Q: What is the starting design, and how does it sit on its target?

A: It is a nanobody against a condensation domain-containing protein from Granulicella mallensis, and the predictions cannot place it reliably. All structures and binding effects here come from computation, not laboratory measurement.

Q: The target sequence is: MQQSAEKSIWIGMAAVKPRPGSETLSGSVSGAFVNVLTWASDSFEFREKAKELMDYLALDLIGVEDEEPLSERQKTGDMEPDITQIALEMKDNLRSIRYTTFHTWTETNA

The starting nanobody is: DVQLQESGGGLVQAGGSLRLSCAASGSLSRGFLRGWWRQAPGKEREFVARIIGSRYKTLADSVKGRFTISIDSAENTLALQMNRLKPEDTAVYYCFARGSKSYWGQGTQVTVSS

Predicted complex (target, then binder):
């Protein structure tokens, strides 16, 4: 039986900055963006879970954009390579919060 | 693969304005880093502006207050509004996008005359 009839897998972009001591982002990185996937019923729950993930990773969450049900994203075909496999793994764990590759930047470089 | 195409370049007198656009042929993931670089004759390519997602913007000090970078989400196009143009802004302007790979446009010439 599904947990809550209204939850589905959501995807969204998180923009983050490293905290002092973070091992997830190192070197001269000023910030990064990453896609986050989690079970959620709405954008608010998605953002709460994204914040929880980033706190665990010792990253400051500076914004979330384009969060939506993964089913809506799949209609466009515009997805990173591993998203389908990640979503399959998530179907067996309704509490999982997953993420893709971090894409980093510095102040003046792409 | 993604291909980027700039448009909107041209010749304008100092004090004038131009708006550059960059269209992608192919799919770009949302949340890509996108931006504009420029290269004047005899100089190295230099950073002009960058946007992460739709709102996290950085502009070079030399263009702050004069240039604005934006994304048209309906058209998925990157724009650079250039106001109060100076002869020093004369350059080829390149669109850039980065996700798992980096992509550069072919460039569009901007010439600012006195």
């Amino acid at each position: 039986m599904q947990q809550s009839a209204e939850k589905s897998i959501w995807i969204g972009m998180a923009a983050v900055k490293p905290r002092p001591g973070s091992e997830t982002l190192s070197g001269s990185v000023s910030g990064a963006f990453v896609n986050v996937l989690t079970w959620a019923s709405d954008s608010f729950e998605f953002r709460e879970k994204a914040k929880e993930l980033m706190d665990y990773l010792a990253l400051d969450l500076i914004g979330v954009e384009d969060e939506e049900p993964l089913s809506e994203r799949q209609k466009t075909g515009d997805m990173e390579p591993d998203i389908t496999q990640i979503a399959l793994e998530m179907k067996d764990n309704l509490r999982s919060i997953r993420y893709t590759t971090f894409h980093t930047w510095t102040e003046t470089n792409a | 693969d993604v291909q980027l195409q700039e448009s909107g370049g041209g010749l304008v007198q100092a004090g004038g304005s131009l708006r550059l656009s960059c269209a992608a042929s192919g799919s770009l993931s949302r949340g890509f880093l996108r931006g504009w670089w420029r290269q004047a004759p005899g100089k190295e390519r230099e950073f002009v502006a960058r946007i992460i997602g739709s709102r996290y913007k950085t502009l070079a000090d030399s263009v702050k207050g004069r240039f604005t970078i934006s994304i048209d989400s309906a058209e998925n196009t990157l724009a650079l509004q250039m106001n109060r143009l100076k002869p020093e802004d004369t350059a080829v302007y390149y669109c850039f996008a980065r996700g798992s790979k980096s992509y550069w446009g072919q460039g569009t010439q901007v010439t600012v005359s006195s």

Numbering runs sequentially along each chain, without an antibody scheme. Each variant is compared with the template, the best design so far, and all substitutions are in the nanobody. What does F to V at position 32 do?

A: Predicted binding is unchanged. This shrinks a CDR1 side chain, but neither design has a dependable pose to interpret. The template stays.

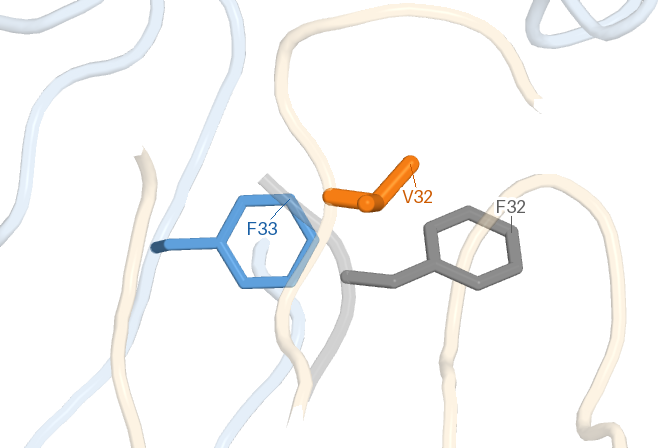
F to V at position 32 near target F33, with the old side chain gray, the new one orange and the target blue. Here and below, any dashes link polar atoms that lie close in one sampled model; the text counts only contacts that most of the models share.

Q: And Y to F at position 56, in CDR2?

A: It is predicted to be harmless, with no gain to keep. Removing the hydroxyl leaves the placement just as uncertain.

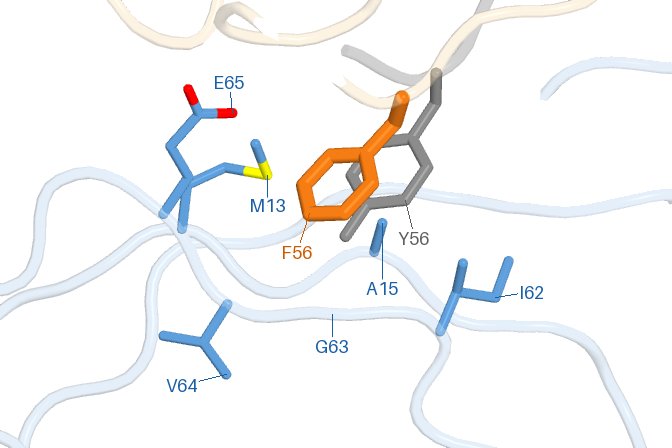
Y to F at position 56, with target M13, A15, I62 and E65.

Q: What about G to M at position 31 together with R to F at position 55?

A: This variant ranks better and becomes the template. A pose emerges in which F55, in CDR2, rests against target strand residues A15, I62, G63 and E65, while M31 in CDR1 makes no consistent contact. A flat, nonpolar ring plausibly suits that surface, but neither substitution is tested alone.

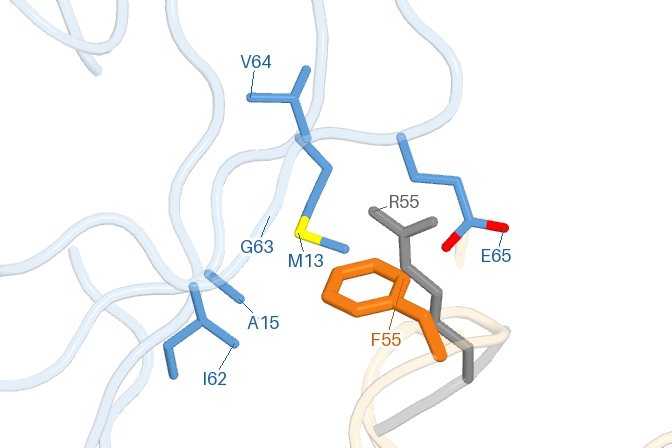
R to F at position 55, with target A15, I62, G63 and E65.

Q: S to T at position 100, in CDR3?

A: It ranks about the same and is not kept. Serine grazes target H103, whereas threonine leans on target E80, and binder F55 loses target A15. These shifts may offset each other.

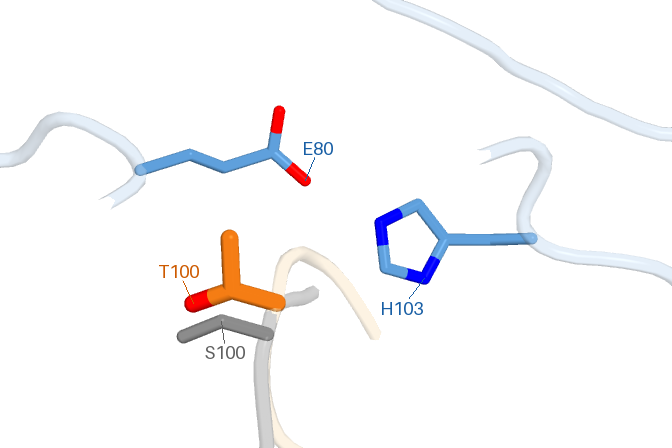
S to T at position 100, with target E80 and H103.

Q: How does Y to S at position 56 fare?

A: It is expected to be a weaker binder and is dropped. Tyrosine lies against target I62 and W105; serine only brushes I62. Binder R98 gains target F33, but binder R30 loses its salt bridge to D66, and binder R50 its hydrogen bond to the N109 backbone. Serine seems too small to cover this hydrophobic patch.

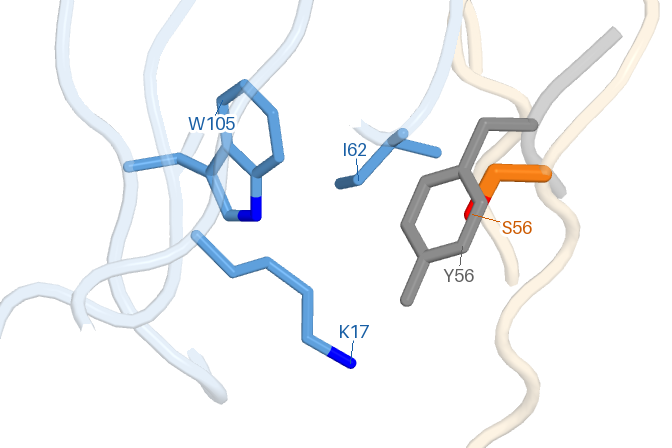
Y to S at position 56, with target K17, I62 and W105.

Q: S to L at position 29, in CDR1?

A: Predicted binding is unchanged, so serine stays. Both residues only skim target D78, suggesting a peripheral position where extra hydrophobic bulk has little to grip.

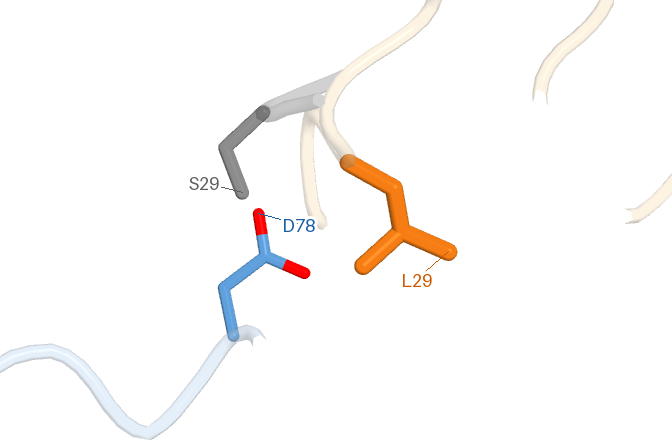
S to L at position 29, with target D78.

Q: F to T at position 32?

A: That is predicted to be very harmful and is discarded. Phenylalanine nestles against target M13 and F33, and with threonine the pose becomes unreliable. A small polar residue probably cannot replace the ring. Valine's earlier neutrality came in a design with no settled pose to lose.

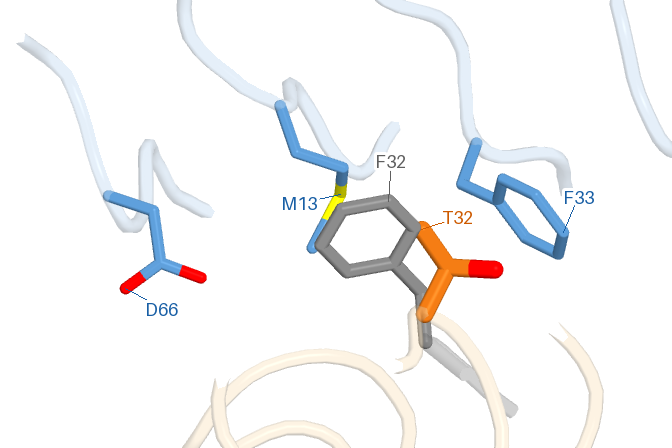
F to T at position 32, with target M13, F33 and D66.

Q: L to F at position 33, in CDR1?

A: The variant ranks worse, so leucine stays. Binder L33 fits against target F33 and W105, while the phenylalanine variant cannot be placed with confidence. A larger, rigid ring may crowd those aromatics.

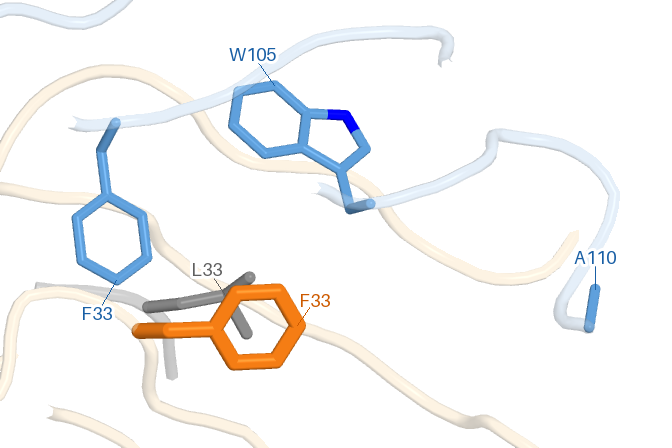
L to F at position 33, with target F33, W105 and A110.

Q: F to W at position 32?

A: Predicted binding is greatly improved, and this becomes the template. Tryptophan keeps target M13 and F33, reaches N35 and hydrogen-bonds to D66. Its broader ring and NH donor likely suit a nonpolar patch with an acidic edge. The gain comes despite losing binder R30's salt bridge to D66 and binder R50's bond to the N109 backbone.

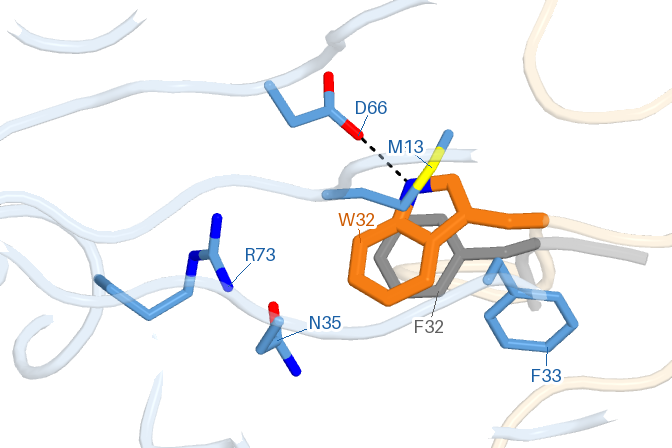
F to W at position 32, with target M13, F33, N35 and D66.

Q: R to M at position 98, in CDR3?

A: It is predicted to be harmful and is not kept. Arginine hydrogen-bonds to the backbone of target T104. Methionine cannot donate that bond and settles against target F33. Binder G99 gains a backbone bond to target H103, but apparently this does not compensate.

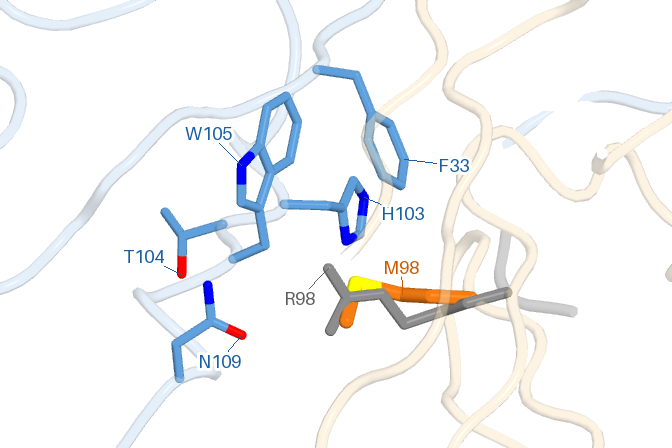
R to M at position 98, with target F33, H103 and T104.

Q: G to L at position 53, in CDR2, with S to T at position 100?

A: The pair ranks far worse, and the template stands. Glycine lightly touches target M13 and E65, while leucine presses on A15 and E65. Threonine loses serine's faint contacts with target E80 and H103. Binder R50 gains a salt bridge to E107 but leaves W105, binder W32 leaves N35, and binder S54 loses its backbone bond to E65. Leucine may displace the loop, though this variant cannot separate the two substitutions.

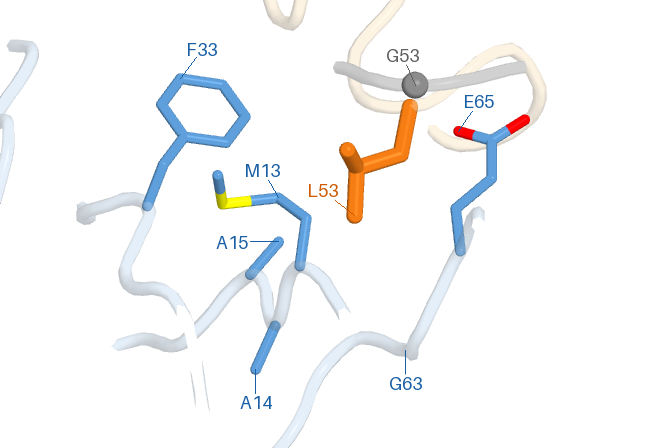
G to L at position 53, with target M13, A15 and E65.

Q: Y to W at position 56?

A: This is expected to be a stronger binder, and it takes over as the template. Tryptophan retains target I62 and W105 and extends across A15, V16 and K17. Together with the serine result, this suggests that broad ring coverage matters here.

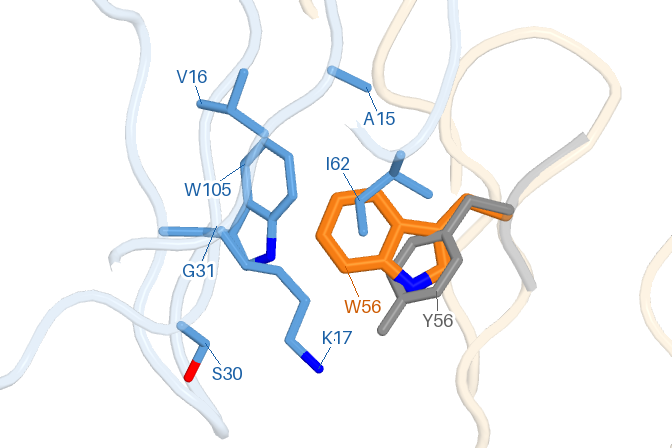
Y to W at position 56, with target A15, V16, K17, I62 and W105.

Q: F to L at position 55?

A: Predicted binding is sharply reduced, so phenylalanine stays. Its ring spans target M13, A15, I62, G63 and E65, whereas leucine just grazes E65. Hydrophobicity alone seems insufficient without the ring's reach and flat face.

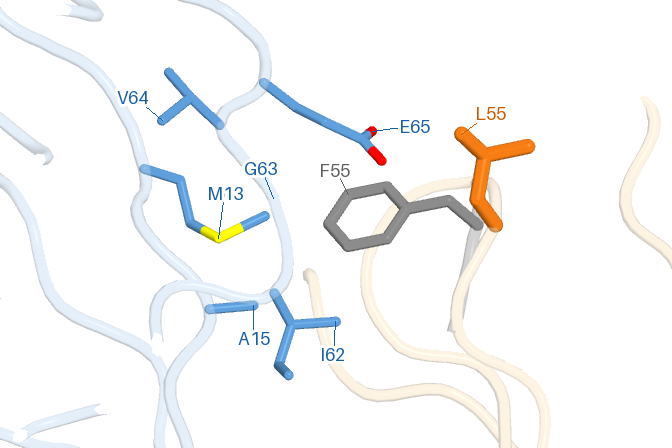
F to L at position 55, with target M13, A15, I62, G63 and E65.

Q: R to S at position 30, with S to R at position 54?

A: The variant ranks far worse and is set aside. In the template, binder R30 forms a salt bridge with target E68, hydrogen-bonds to T76 and lies against R73 despite their like charges. Binder S54 hydrogen-bonds to target E65, including through the backbone. The variant has no trustworthy pose. Lost polar contacts, crowding at position 54 or both could be responsible.

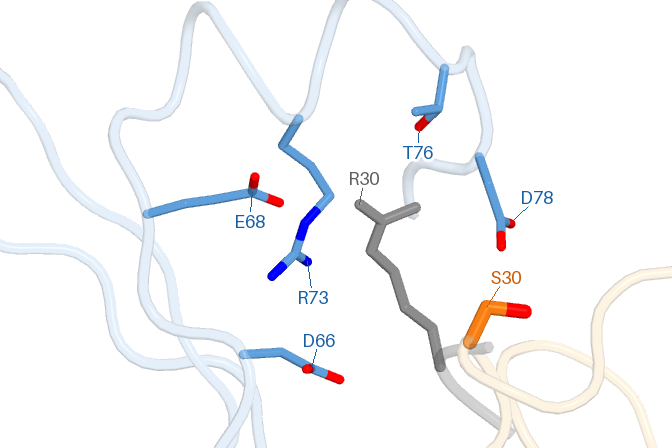
R to S at position 30, with the variant overlaid on the template's pose beside target E68, R73 and T76.

Q: R to F at position 50, with G to R at position 53?

A: These CDR2 substitutions are predicted to be very harmful together, and neither is kept. Binder R50 lies along target W105 and hydrogen-bonds to the E107 backbone, while binder G53 sits close to M13 and E65. The variant's placement is uncertain. Phenylalanine cannot make that bond and arginine may not fit at 53, but their separate effects are unknown.

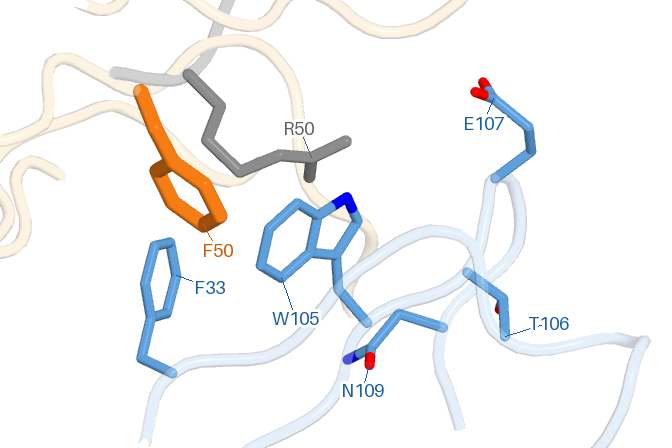
R to F at position 50, with target F33, W105 and E107.

Q: W to S at position 32, with F to V at position 55?

A: This is expected to be a much weaker binder, so both rings stay. Serine keeps only target F33, giving up M13, N35 and the D66 bond. Valine retains just a slight touch on E65 from phenylalanine's broad footprint. Both losses probably contribute, in line with the earlier threonine at 32 and leucine at 55.

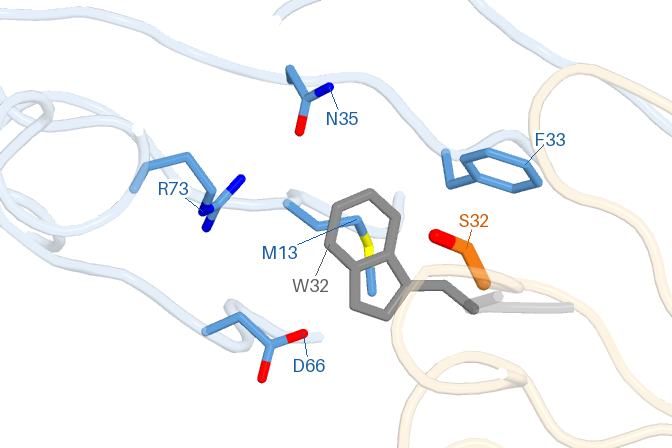
W to S at position 32, with target M13, F33, N35 and D66.

Q: G to L at position 53 on its own?

A: It ranks worse, and glycine stays. Where glycine only skims target M13 and E65, leucine contacts M13, A15, V64 and E65. Binder R30 gains a salt bridge to D66 and binder R98 gains target F33. However, R30 loses its T76 bond, binder W32 loses N35 and binder F55 loses M13. The added bulk seems to unseat useful neighbours.

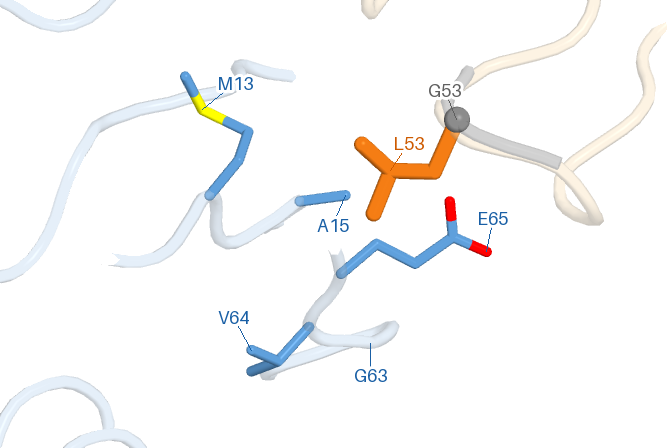
G to L at position 53, with target M13, A15, V64 and E65.

Q: Which design comes out best overall?

A: It carries G to M at position 31, F to W at position 32, R to F at position 55 and Y to W at position 56. It ranks far better than the start and has a confidently predicted interface.

Its sequence is: DVQLQESGGGLVQAGGSLRLSCAASGSLSRMWLRGWWRQAPGKEREFVARIIGSFWKTLADSVKGRFTISIDSAENTLALQMNRLKPEDTAVYYCFARGSKSYWGQGTQVTVSS

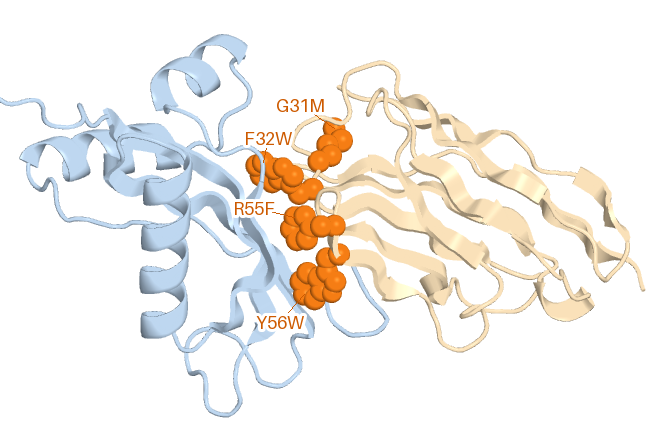
The final complex, with the target pale blue, the nanobody pale orange and the side chains that differ from the start as orange spheres.

Q: What does this target want from a binder?

A: The predictions favor large aromatics across its strands. Binder W32 covers target M13, F33 and N35 and bonds to D66. Binder F55 spans the surface from M13 and A15 to I62, G63 and E65, and binder W56 links the A15 to K17 stretch with I62 and W105. Beside them, the predictions prefer leucine at 33, glycine at 53 and arginine at 98, which bonds to the target backbone.

Binder R30, R50 and S54 add polar contacts, though they are changed only in paired substitutions. Binder I52 against target W105, F47 against T108, and W37 and F96 against A110 complete the modelled interface but are untested. The substitutions tried alone at 29 and 100 make little difference.

The predictions argue against shrinking the rings at 32, 55 or 56, adding bulk at 33 or 53, and trading the hydrogen bond at 98 for a nonpolar contact.